The target is an exonuclease domain-containing protein from Leptospira, possibly a single domain of it.

Target sequence: MKEGLQIVFLDLETTGLDVFRDRIVEIGMIALFWDGWVWRISKIFTSLVNPEMPIPLPATKIHGITDAMVENAPTLSKIQDRIKNTISDLPLCGYNIINFDIPLLKNEFARIGSLCPFPSQEIIDPYRIFRKRESGKHDLKSAVRFYAHIEPKIVHRAIYDCIGAIRVFKGQLFLYDEFNQANDPIQAMVDDSGVLFQS

Starting minibinder: MSLEEKLEKLKEKMEKVQEKLFEDFRKDKRKLKEELEKAKSPEEKRKLRKKLFEAEEEFFELQESLYRKFEKKEAKIEKKEEEKQ

Nothing here comes from measurement; every structure and every effect on binding is a prediction.

## Mutant 1

Two swaps are made to the binder, Lys40Glu and Tyr67Ser, and the predicted outcome is essentially no change. Binder position 40 lies in a loop and makes no lasting contact either way. Tyr67, on the second helix, rests against the target's Ile41, Lys43 and Ile44 and hydrogen bonds to the Ile44 backbone. Serine only grazes the isoleucines, so the ring appears dispensable. The starting design remains the reference, the best so far.

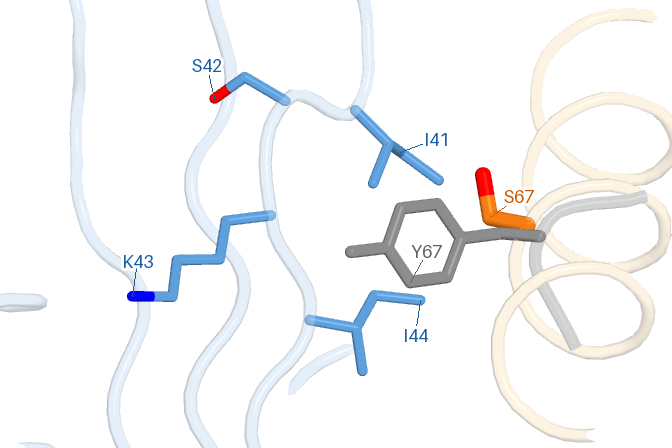
Tyr67Ser beside target residues Ile41 to Ile44, with the old side chain gray, the new one orange and the target's residues blue. These views use one predicted model apiece and draw its polar contacts as dashes; a bond that most other predictions lack is treated as absent in the text.

## Mutant 2

The Arg26Leu, Arg30Trp, Gln63Glu mutant is predicted to bind far less tightly than the reference. In the reference, both arginines of the first helix lean on the target's Trp37, and Gln63 hydrogen bonds to the backbone of target Trp39 and Ile41. Glutamate lacks the amide's hydrogen bond donor, a possible cause, but the mutant has no reliable bound structure to inspect. All three swaps are dropped.

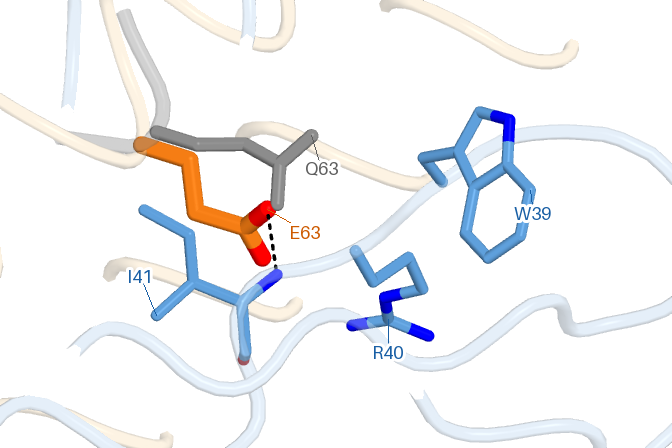
Gln63Glu with target Trp39, Arg40 and Ile41.

## Mutant 3

With Tyr67Trp and Arg68Phe, modelled binding is enhanced. Trp67 covers the target's Ile41, Ser42 and Ile44, and its backbone hydrogen bond goes to Ile41 instead of Ile44. Arg68 reaches only target Tyr160, whereas Phe68 also meets Ile159 and Ile163, a greasy helical patch that plausibly prefers a ring to a charge. Nearby, the binder's Glu64 gains a salt bridge to target Arg167. Either swap could be responsible, and the pair becomes the reference.

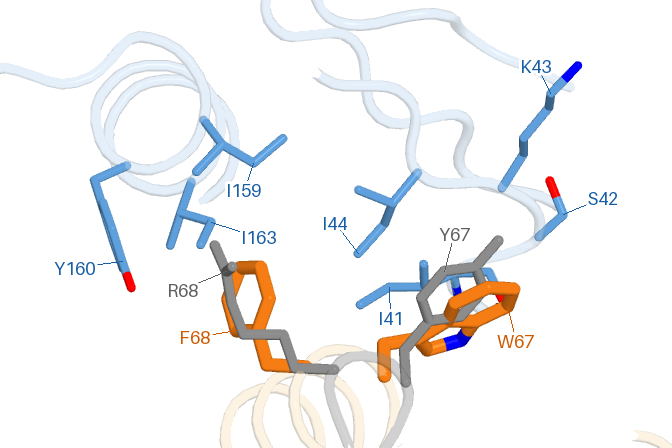
Tyr67Trp and Arg68Phe with target Ile41 to Ile44, Ile159, Tyr160 and Ile163.

## Mutant 4

Together, Lys33Arg and Phe53Leu strongly disfavor binding in the prediction. Arg33 gives up the lysine's contact with target Trp37. Phe53 lies against target Gly171 and Phe174, while leucine merely brushes Tyr147 and His149. The binder's Arg49 also loses its hydrogen bond to the Phe174 backbone, and the salt bridges rearrange. A flat ring may fit over the glycine better than a branched chain, although the swaps are not tested separately. The reference stands.

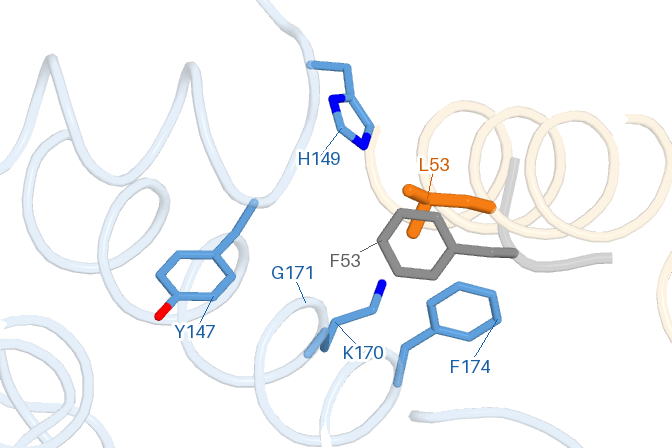
Phe53Leu with target Tyr147, His149, Lys170, Gly171 and Phe174.

## Mutant 5

Phe60Tyr with Phe68Tyr seems to diminish predicted affinity sharply. In the reference, Phe60 sits among the target's Leu32, Ile41 and Ile166, and Phe68 on the patch around Ile163. Each swap adds a hydroxyl, which could be costly to bury in such nonpolar surroundings. No dependable complex emerges to check this, and both phenylalanines stay.

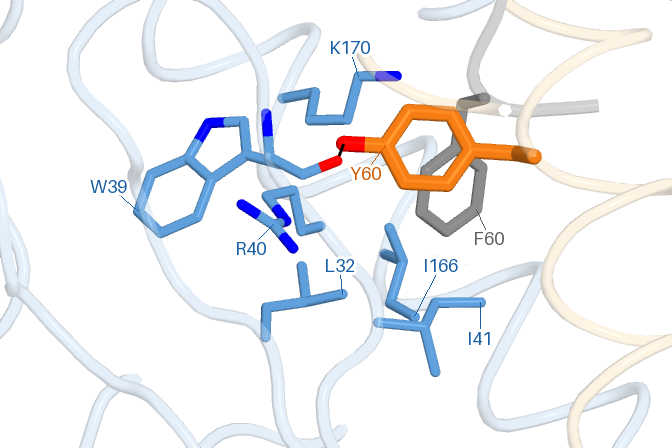
Phe60Tyr with target Leu32, Trp39, Arg40, Ile41, Ile166 and Lys170.

## Mutant 6

Computed for Phe22Val and Lys50Phe: tighter binding to the target. Val22, on the first helix, keeps contact with target Arg40 but lets go of Val38. Lys50 hardly reaches target Phe174, whereas Phe50 settles against both it and His149. The binder also gains a hydrogen bond from Gln18 to the target's Ile41 backbone and a salt bridge from Glu61 to target Arg167, though Phe60 leaves target Leu32. The added aromatic packing is a plausible contributor, but the credit belongs to the pair, which joins the reference.

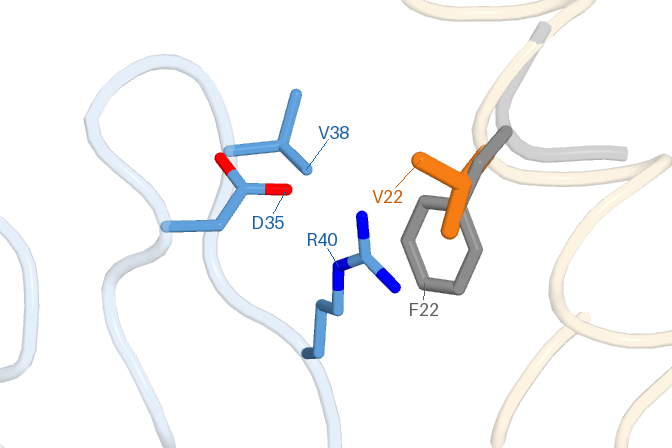
Phe22Val with target Asp35, Val38 and Arg40.

## Mutant 7

The binder receives Phe53Met and Glu64Ile, with little change in expected binding. Met53 keeps the contact with target Phe174 and exchanges Ala148 and Gly171 for His149; its flexibility may let it adapt where leucine does not. Ile64 trades the salt bridge to target Arg167 for contact with Ile41, while staying on Ile163. Gains and losses may cancel, and the reference is unchanged.

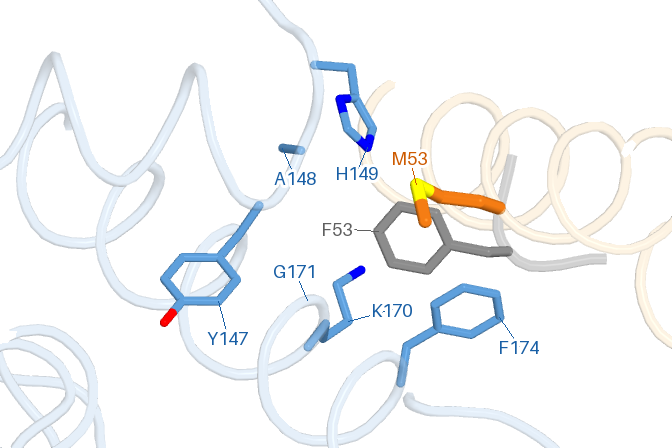
Phe53Met with target Tyr147 to His149, Lys170, Gly171 and Phe174.

## Mutant 8

The Glu56Tyr, Glu57Trp, Trp67Tyr mutant is expected to bind much less tightly than the reference. Before the swaps, Glu56 is at the edge of target Lys170, Glu57 pairs with Arg167 and Lys170, and Trp67 spans target Ile41 to Ile44. The starting design accommodates Tyr67, so suspicion falls on the two bulky rings facing the basic residues. That is a guess, since the model finds no convincing placement for this mutant. It is set aside.

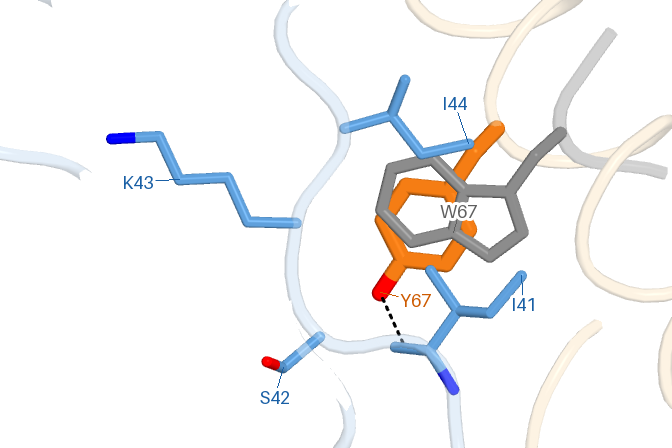
Trp67Tyr with target Ile41 to Ile44.

## Mutant 9

With Glu19Gln and Gln63His, predicted binding is preserved. Gln19 loses the salt bridge to target Arg40, apparently at little cost. His63 still lies against target Arg40 and Ile41 and hydrogen bonds to the Ile41 backbone, though no longer to Trp39. Histidine can both donate and accept hydrogen bonds, which may make it a fair substitute for glutamine. Neither swap is carried forward.

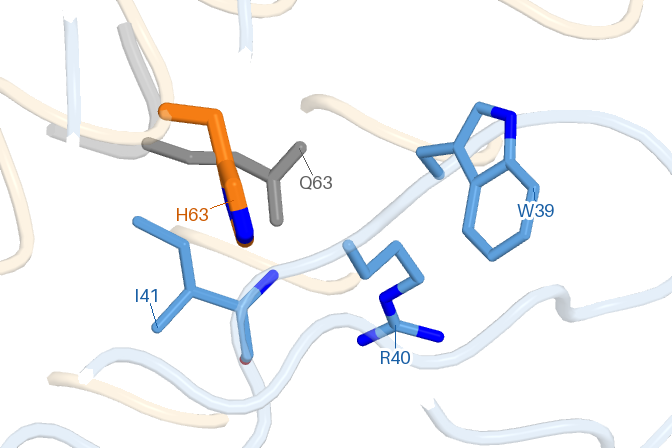
Gln63His with target Trp39, Arg40 and Ile41.

## Mutant 10

Glu57Asn, Glu61Asp and Lys84Ala have a roughly neutral influence on computed binding. Asn57 replaces salt bridges to target Arg167 and Lys170 with a hydrogen bond to Lys170, and Asp61 maintains its position's pairing with Arg167. Binder position 84 has no stable contact before or after. A neutral polar group thus seems sufficient at 57. The reference is retained.

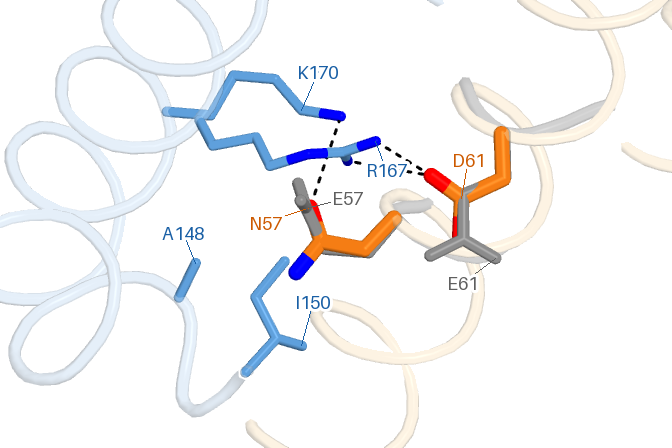
Glu57Asn and Glu61Asp with target Ala148, Ile150, Arg167 and Lys170.

## Mutant 11

Arg30Ser, Lys33Asp and Glu64Asn seem to leave predicted affinity intact. Ser30 and Asp33 both withdraw from target Trp37, and the binder's Lys29 loses its hydrogen bond to that residue's backbone. Asn64 stays on target Ile163 without bridging to Arg167, while binder Glu56 picks up a salt bridge to target Lys170. Tolerance at 33 suggests that Leu53 is the larger problem in mutant 4. These swaps are not kept.

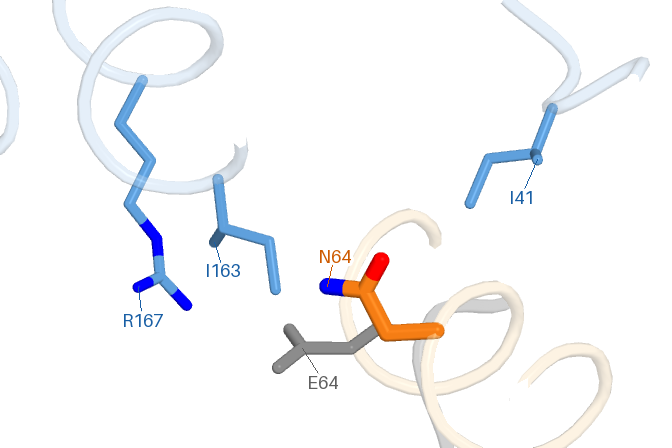
Glu64Asn with target Ile41, Ile163 and Arg167.

## Mutant 12

Computed for Arg26Ser and Trp67Thr: about the same binding. Ser26 forfeits a salt bridge to target Asp35 and only skims Trp37 and Val38. Thr67 retains just Ile44 from the stretch of target that tryptophan covers. The contacts do not explain why this costs so little, but the result echoes mutant 1 and hints that Phe68 matters more than Trp67 in mutant 3. The reference stays.

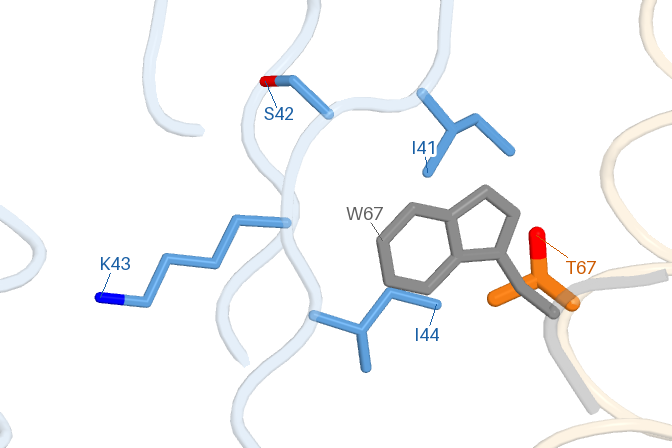
Trp67Thr with target Ile41 to Ile44.

## Mutant 13

The swaps Leu7Ile, Arg49Lys and Gln63Ala are made, and the predicted outcome is a decline. Binder position 7 has no persistent target contact in either form. Lys49 loses the arginine's hydrogen bond to the backbone of target Phe174 and most of its packing there. Ala63 cannot make the glutamine's bonds to the target's Trp39 and Ile41 backbone, and the bond from binder Gln18 disappears too. Losing these backbone anchors probably explains the drop. The mutant is discarded.

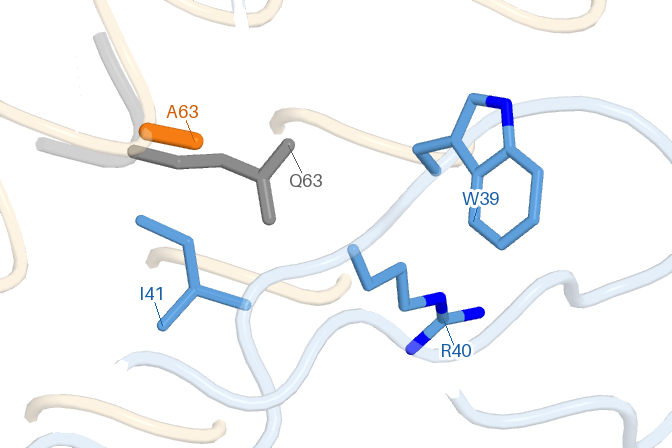
Gln63Ala with target Trp39, Arg40 and Ile41.

## Mutant 14

The Arg26Phe, Arg49Tyr, Phe60Val mutant is modelled as binding far less tightly than the reference. The swaps remove the arginines that engage target Asp35 and the Phe174 backbone, and shrink the side chain lying on target Ile41 and Ile166. Valine may leave a gap there, but without a trustworthy bound model the cause remains open. None is adopted.

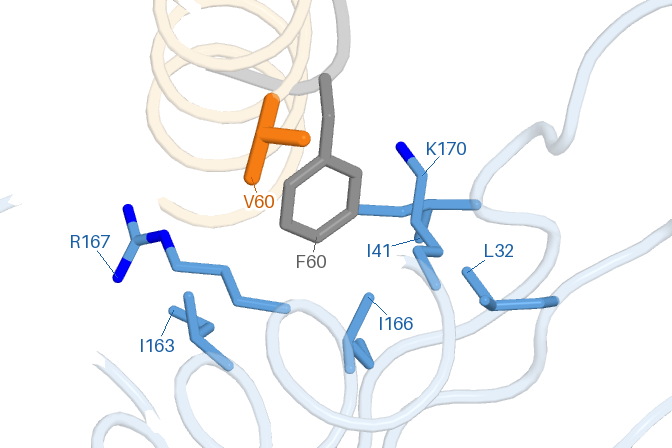
Phe60Val with target Leu32, Ile41, Ile163, Ile166, Arg167 and Lys170.

## Mutant 15

With Glu19Pro, Phe50Leu and Phe60His, predicted binding is greatly diminished. Pro19 loses the salt bridge to target Arg40 and may distort the first helix. Leu50 leaves target His149 and scarcely reaches Phe174. His60 still contacts target Ile41 and Ile166 and adds Lys170, but it puts a polar ring against nonpolar side chains. Any of the three could hurt, and the reference holds.

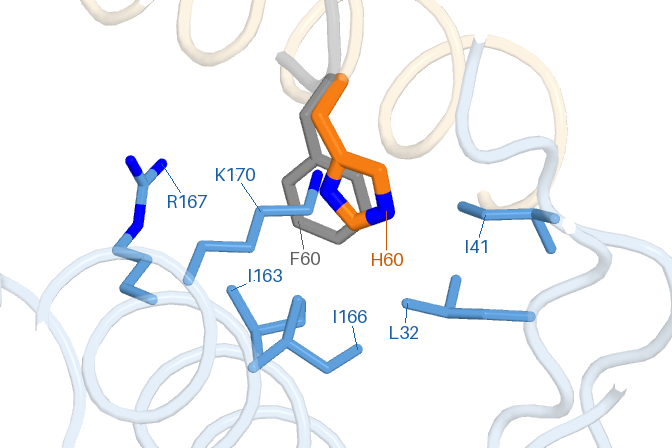
Phe60His with target Leu32, Ile41, Ile163, Ile166, Arg167 and Lys170.

## Mutant 16

Glu57Asn, Glu64Ile and Glu71Met together favor binding in the prediction. Asn57 again exchanges its salt bridges for a hydrogen bond to target Lys170. Ile64 gives up target Arg167 and lies against Ile41 and Ile163, and Met71 packs against target Ile44, which glutamate hardly reaches. The binder's Phe60 also gains contact with Ile163. Asn57 and Ile64 each appear earlier in neutral mutants, so the gain may come from Met71 or from the combination, which extends the nonpolar face. This mutant becomes the reference.

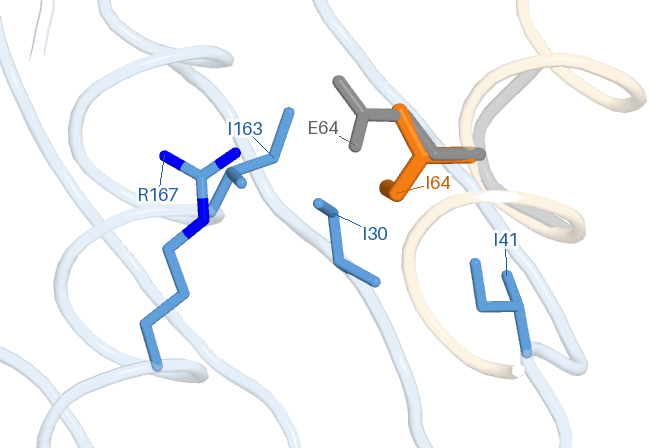
Glu64Ile with target Ile30, Ile41, Ile163 and Arg167.

## What the target wants

Mutant 16 is the best design overall and is predicted to bind far better than the start. It carries Phe22Val, Lys50Phe, Glu57Asn, Glu64Ile, Tyr67Trp, Arg68Phe and Glu71Met.

Final sequence: MSLEEKLEKLKEKMEKVQEKLVEDFRKDKRKLKEELEKAKSPEEKRKLRFKLFEAENEFFELQISLWFKFMKKEAKIEKKEEEKQ

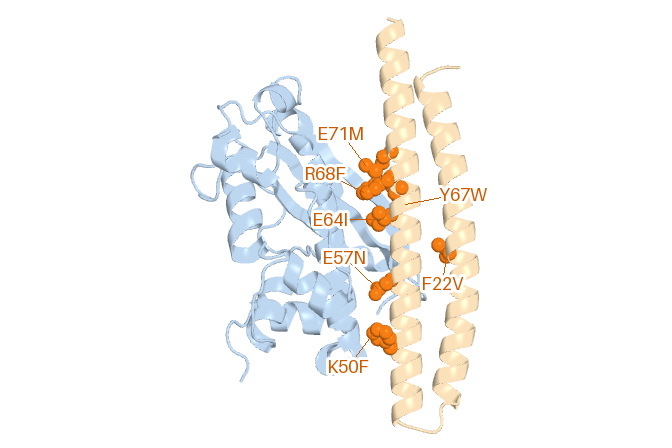
The whole final complex, with the target pale blue, the binder pale orange and side chains that differ from the start as orange spheres.

The predictions favor a largely nonpolar face on the binder's second helix. Phe60, Ile64, Phe68 and Met71 cover the isoleucines of the target's strand (Ile41, Ile44) and helix (Ile159, Ile163, Ile166). Phe50 and Phe53 gather around target Phe174, with methionine tolerated at 53.

They also favor side chains that hydrogen bond to the target's backbone: arginine at binder position 49, and glutamine or histidine at 63. Facing target Arg167 and Lys170, an acid at 61 and glutamate or asparagine at 57 are suitable. Binder positions 26, 30, 33 and 67 accept smaller residues in some combinations.

Because swaps always come in groups, the warnings are inferences. The predictions argue against replacing the binder's Phe60 or Arg49, and against leucine at 50 or 53, tyrosine at 68, glutamate or alanine at 63, bulky rings at 56 and 57, and proline within the first helix.